How should a binder cover a surface where aromatic and aliphatic side chains project from helices, while the neighbouring loops carry charges of both signs? Burying nonpolar groups is generally favourable, but a polar group stripped of its water needs a new partner. This was the problem posed to a nanobody by a site on a Panacea domain-containing protein from Synergistales. Every structure here was generated computationally, and every effect on binding was predicted from those structures rather than measured.

The target sequence was: MASVLDVAKYILEKCGPLSAMKLQKLVYYSQAWSLVWDDEPLFDEEIEAWANGPVVRQLYEVHKGKFKVDSDMIDGRSDVLTKDQRETIDAVCEFYSKKNAKSSAT

The starting nanobody was: QVQLQESGGGLVQAGGSLRLSCAASGRTDSILISGWFRQAPGTEREFVAAIMWSDGFTYYADSVKGRFTISIDKAKNTVYLQMNSLKPEDTAVYYCAALTEDGTLRFTKYWGQGTQVTVSS

Here is the predicted structure of the unmutated complex.
């Protein structure tokens, strides 16, 4: 089972640096879509309800006090993700990070 | 809890069209993502299409892109699958699914009972 840090590292490698809020949102959506597509969670860490949205505490501890997060800040391993897990995250990152550009093209 | 009821299946000629409906009842405000899956005899259930209720983001299996369209009527709590240019290979039982997220941020997946689609030559 991958950790939330493994997932977050992959997201940042693929989507580039993100705000902490956007990173947590993409982690949440990646988990939701993995359950839909693959009937499996990406990670087992608990998602908590915070004032500004869903947060995984283990990831928060990495970025607390910082507005922007990049992959170098994450002590995780993106190479533990399976091909199917990476495809799920790729789709989420592509759509939610670039939604306005893709919507206007189609 | 959420309950899903599919309808609209039937027999159709190859090249024809059919629209499936999936009516949701119960705690429908908890639905995050709805989707369609299908299973032909002797095969594993396969993903067809999904849509996010909040913003309408859609995703399709490669085998159905350009032929099938998933959509939502939020007023009726109903998800549709418009199937065009049907092929015999599309013959299967089609299942509606909904992923819900409860107030404790736990995900639960619900399934309908399935509706048969048969495409003849």

Residues are numbered sequentially along each chain, with no antibody numbering scheme. In the starting model, the binder's CDR1, CDR2 and framework lay mainly against helical target residues, including Trp33 and Trp37. Its CDR3 reached from target Tyr28, Ala32, Leu35 and Val36 to the adjoining loops. Each step made one substitution in the incumbent, the best design up to that point.

Relative to the starting design, F57N in CDR2 was predicted to bind better. The binder's Phe57 had rested against target Trp33 and Phe95, whereas Asn57 made no lasting contact, and binder Ile33 also lost its contact with target Ala32. These losses did not explain the gain, though a small polar residue may have suited this position better than a bulky hydrophobic one. F57N was carried forward.

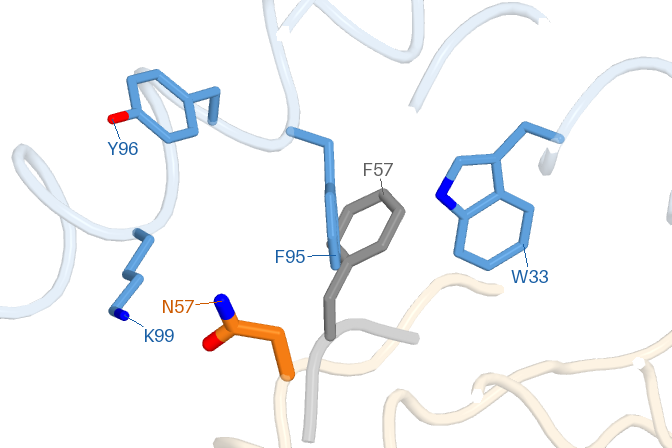
The F57N substitution, with the old side chain in gray, the new one in orange, and target Trp33, Phe95, Tyr96 and Lys99 in blue. These views use one predicted model apiece and draw its polar contacts as dashes; only those that persist from model to model count as bonds in the text.

The next step examined F107Y in CDR3, and predicted binding was greatly diminished. The binder's Phe107 had nestled among target Tyr28, Gln31, Ala32 and Leu35. With tyrosine there, the complex could not be modelled reliably, so there were no new contacts to interpret. The added hydroxyl may have been hard to accommodate, and Phe107 stayed.

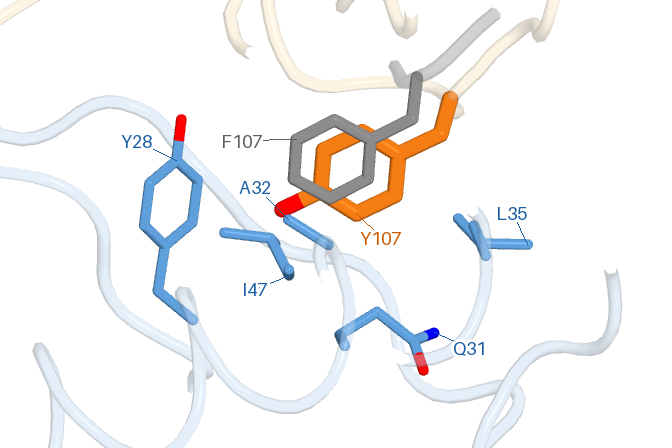
F107Y shown with target Tyr28, Gln31, Ala32, Leu35 and Ile47.

When N57I was evaluated, the binder was computed to bind far more weakly than the incumbent. Where Asn57 had no stable partner, Ile57 leaned on target Phe95 and Lys99. Both hydrophobic residues seen at this CDR2 position thus touched the target, and both fared worse than asparagine, a reminder that an extra contact need not be a favourable one. Asn57 was retained.

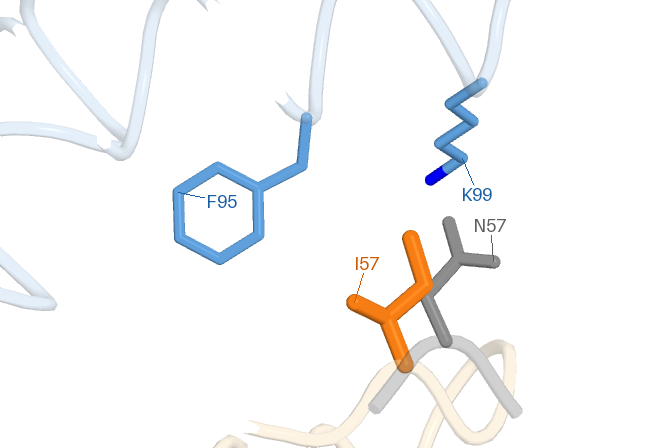
N57I shown with target Phe95 and Lys99.

Against the target, the D55Y variant was predicted to perform worse than the incumbent. Asp55 in CDR2 had formed a salt bridge with target Lys99 in the starting model, although it held no persistent contact in this incumbent. Tyr55 only grazed target Tyr29. The substitution probably gave up a useful charge near the lysine while burying little of the new ring, and it was discarded.

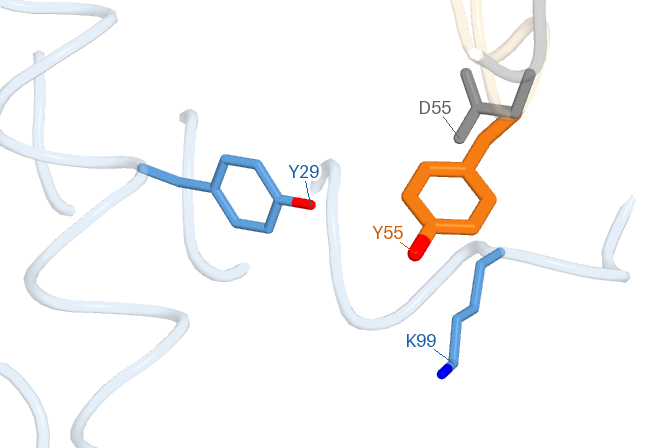
D55Y shown with target Tyr29 and Lys99.

The L105A variant, modelled in complex with the target, appeared to be a stronger binder. Leu105 in CDR3 had lain against the target's loop residues Ile47, Glu48, Ala49 and Pro54. Alanine kept all of these except Pro54, and binder Leu99 regained a contact with target Leu35 seen in the starting model. A methyl group seemed sufficient here, perhaps letting CDR3 settle more comfortably against the helix. The design carrying F57N and L105A became the incumbent.

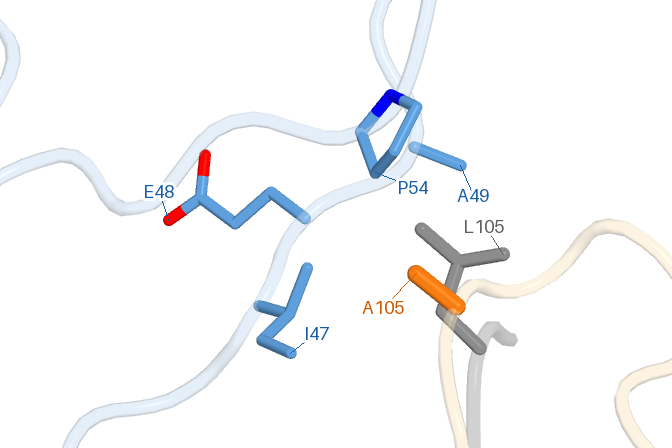
L105A shown with target Ile47, Glu48, Ala49 and Pro54.

With F107L, computed binding deteriorated sharply versus the new incumbent. Leu107 reached the same target residues as the phenylalanine had, namely Tyr28, Gln31, Ala32 and Leu35. Elsewhere, the salt bridge from binder Asp55 to target Lys99, present again in this incumbent, was lost, as was the packing of binder Glu101 against target Tyr28. A branched side chain apparently could touch the same neighbours without filling the space as a flat ring did, and the substitution was dropped.

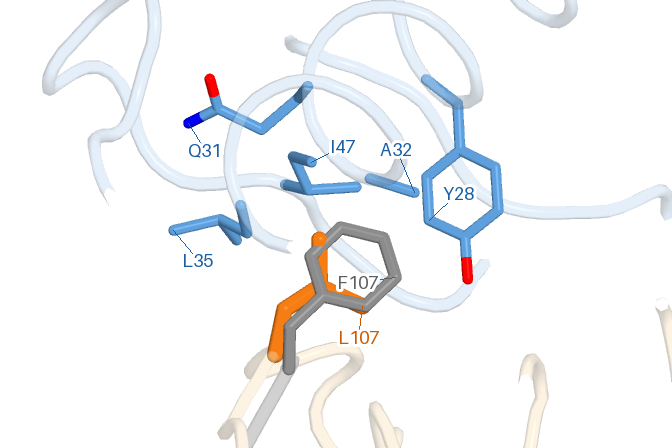
F107L shown with target Tyr28, Gln31, Ala32, Leu35 and Ile47.

Relative to the incumbent, K109I in CDR3 was expected to bind far worse. The binder's Lys109 had donated hydrogen bonds to the backbone of target Leu35 and Val36, rested against Val36, and formed a salt bridge with Asp39. Isoleucine offered only nonpolar contact with Leu35. Backbone carbonyls and a carboxylate are natural partners for an ammonium group, and leaving them without it probably accounted for the loss. Lys109 was kept.

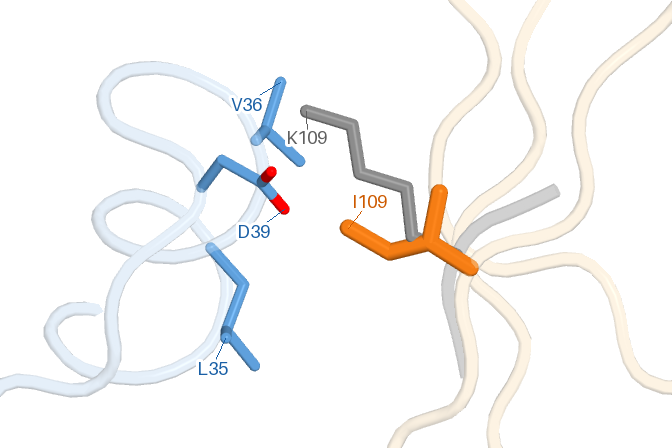
K109I shown with target Leu35, Val36 and Asp39.

L99W, also in CDR3, was examined next, and it severely reduced predicted binding. The binder's Leu99 had sat on a nonpolar patch formed by target Ala32, Leu35 and Val36. No dependable arrangement of the complex emerged for the tryptophan variant. The indole may simply have been too large for the space against the helix, and leucine remained.

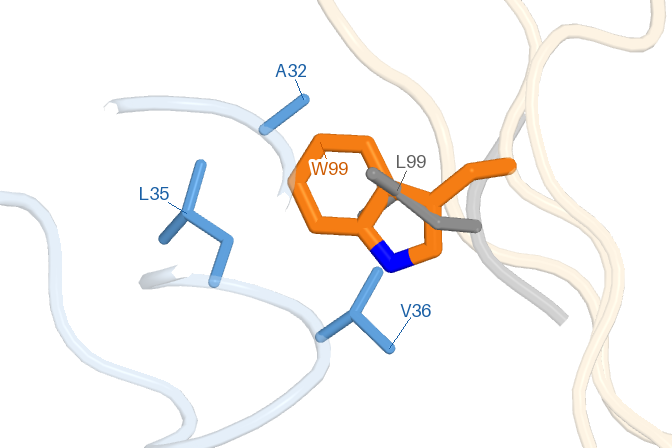
L99W shown with target Ala32, Leu35 and Val36.

F107Y was evaluated again, now alongside Ala105, and this binder was predicted to bind much more weakly than the incumbent. This time the model could be interpreted: Tyr107 kept the phenylalanine's neighbours and added a hydrogen bond to the backbone of target Tyr28, while binder Tyr59 gained contact with target Ala91. However, binder Asp55 lost its salt bridge to target Lys99, and binder Leu99 parted from target Leu35. Satisfying the hydroxyl may have shifted the binder at a cost greater than the new bond repaid. The incumbent stood.

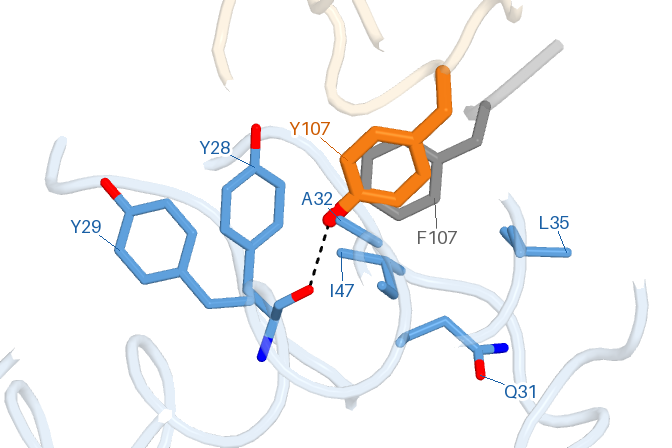
F107Y shown with target Tyr28, Tyr29, Gln31, Ala32, Leu35 and Ile47.

Against the target, the F107H variant performed far worse than the incumbent in the predictions. His107 still met target Ala32 and Leu35 but no longer reached Tyr28 or Gln31. Binder Ile33 picked up target Ala32, while the bridge from binder Asp55 to target Lys99 disappeared. Aromatic character alone seemed insufficient, since the smaller, more polar ring covered less of the site. Phenylalanine was retained.

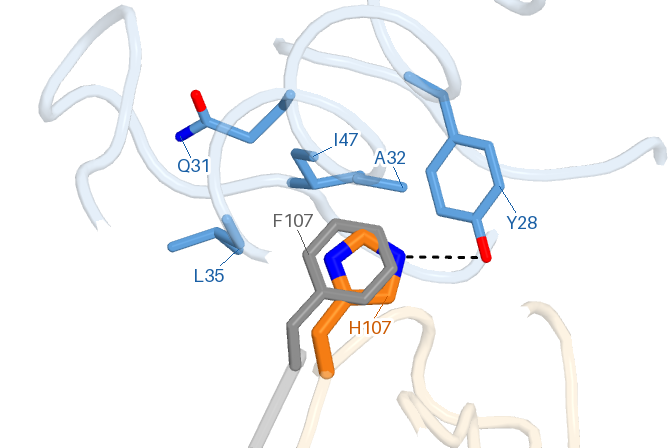
F107H shown with target Tyr28, Gln31, Ala32, Leu35 and Ile47.

Modelled with the target, the E101K variant appeared to be a much weaker binder. Glu101 in CDR3 had both hydrogen-bonded to target Tyr28 and lain against it, whereas Lys101 scarcely brushed that residue. The salt bridge between binder Asp55 and target Lys99 was lost too. A carboxylate can accept a hydrogen bond from a tyrosine hydroxyl and a charged lysine cannot, which may have contributed. The charge reversal was not adopted.

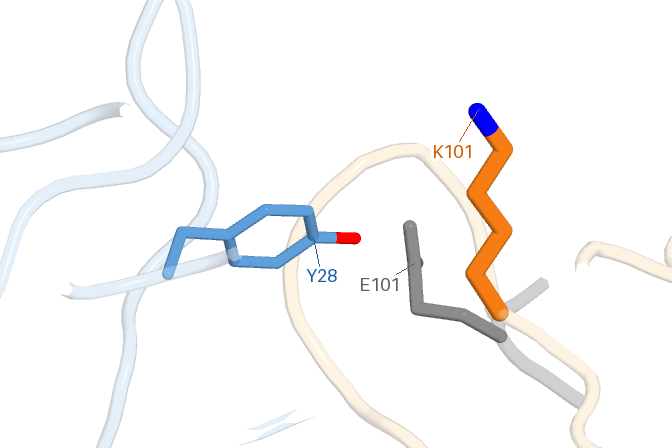
E101K shown with target Tyr28.

With L99N, predicted binding fell steeply versus the incumbent. In place of the leucine's contacts with target Ala32, Leu35 and Val36, there was no trustworthy model to inspect. Asparagine is fairly close to leucine in shape, so its polar amide was the likely liability on this nonpolar patch. Together with L99W, this suggested that both size and hydrophobicity mattered, and Leu99 stayed.

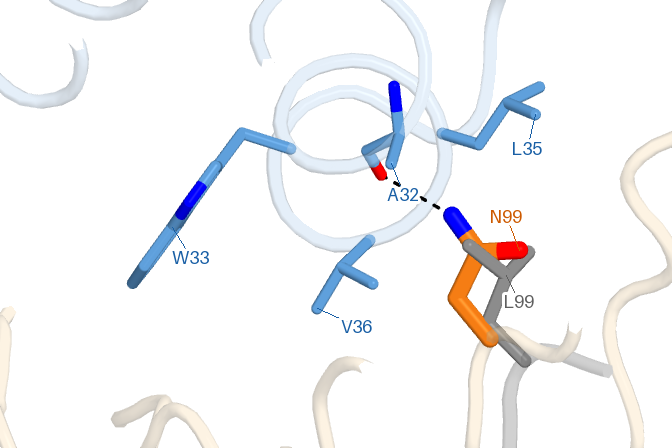
L99N shown with target Ala32, Trp33, Leu35 and Val36.

Compared with the incumbent, I33A in CDR1 was predicted to bind far worse. The binder's Ile33 had pressed against target Trp33 and Val36, and alanine held on to neither. Binder Phe37 and Tyr59 gained contacts with target Trp37 and Ala91, respectively, but binder Glu101 stopped packing against target Tyr28. Trimming this side chain probably left a gap that the new contacts could not offset, and the variant was set aside.

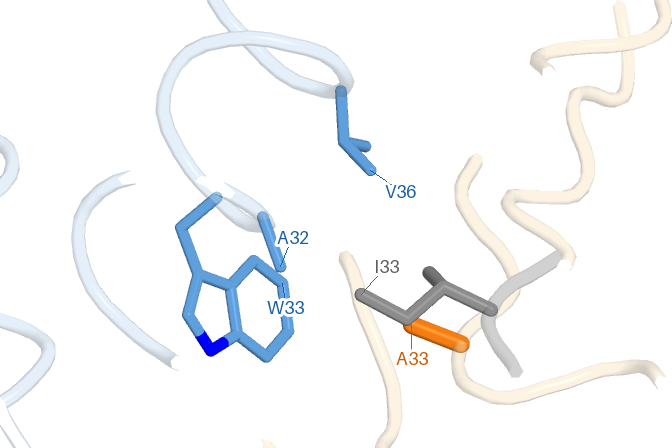
I33A shown with target Ala32, Trp33 and Val36.

The following step examined L32Q in CDR1, which greatly diminished computed binding. The binder's Leu32 had made only glancing contact with target Tyr28 and Ala32, and Gln32 made none that persisted. So small a change at the interface did not explain so large an effect. Leucine may have helped to support the binder's own loops, and it was kept.

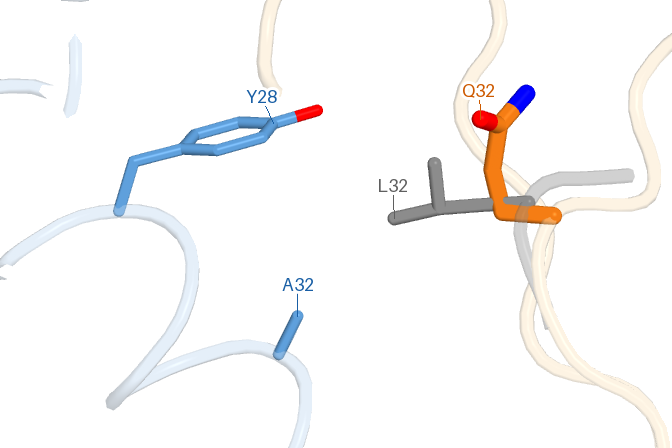
L32Q shown with target Tyr28 and Ala32.

On evaluation, A105E gave a binder expected to bind far more weakly than the incumbent. Glu105 touched target Ile47, Glu48 and Ala49 just as alanine had, so the contacts alone offered no explanation. Plausibly, a carboxylate was costly to place beside target Glu48 and partly away from water. With leucine also inferior to alanine, this CDR3 position seemed to prefer a small, neutral residue, and Ala105 remained.

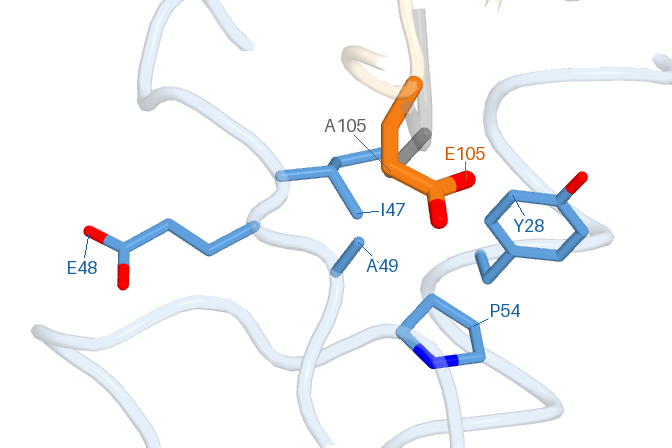
A105E shown with target Tyr28, Ile47, Glu48, Ala49 and Pro54.

Against the target, the I33P variant was predicted to perform far worse than the incumbent. Binder Ile33 had contacted target Trp33 and Val36, but the proline variant could not be placed on the target with any certainty. Proline has a shorter reach, restricts the backbone and lacks an amide hydrogen, so it may have both removed packing and distorted CDR1. It was not carried forward.

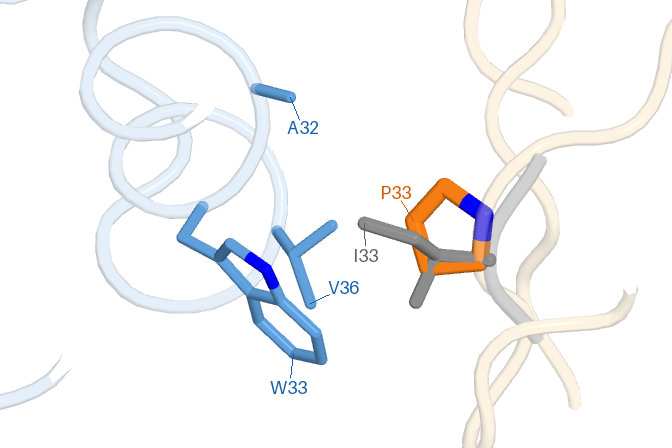
I33P, with the variant laid onto the earlier design's pose, shown with target Ala32, Trp33 and Val36.

The best design overall carried F57N and L105A. Its interface was modelled with confidence, and it was predicted to bind far better than the starting nanobody.

Its sequence was: QVQLQESGGGLVQAGGSLRLSCAASGRTDSILISGWFRQAPGTEREFVAAIMWSDGNTYYADSVKGRFTISIDKAKNTVYLQMNSLKPEDTAVYYCAALTEDGTARFTKYWGQGTQVTVSS

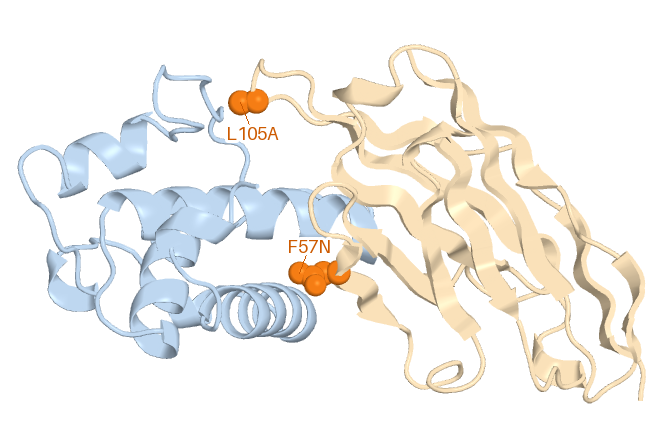
The whole final complex, with the target in pale blue, the binder in pale orange, and the side chains changed by F57N and L105A as orange spheres.

For this target, the predictions favoured a closely fitted hydrophobic centre: binder Phe107 among target Tyr28, Gln31, Ala32 and Leu35, binder Leu99 on target Ala32, Leu35 and Val36, and binder Ile33 against target Trp33 and Val36. The binder's Phe37, Phe47, Ala50, Met52 and Tyr59 extended this surface but were never varied, and its Leu32 was preferred to glutamine despite hardly reaching the target. Around the centre, the models favoured matched polar partners, with binder Lys109 meeting target Asp39 and the nearby backbone, binder Glu101 meeting target Tyr28, and binder Asp55 lying near target Lys99.

Smaller side chains were favoured at two binder positions, a polar asparagine at 57 and a neutral alanine at 105. The predictions argued against hydrophobic bulk at either of these, a negative charge at 105, a much larger or polar residue at 99, alanine or proline at 33, and removing or reversing the charges at 55, 101 and 109. At 107, they favoured the plain phenyl ring over even its close chemical relatives.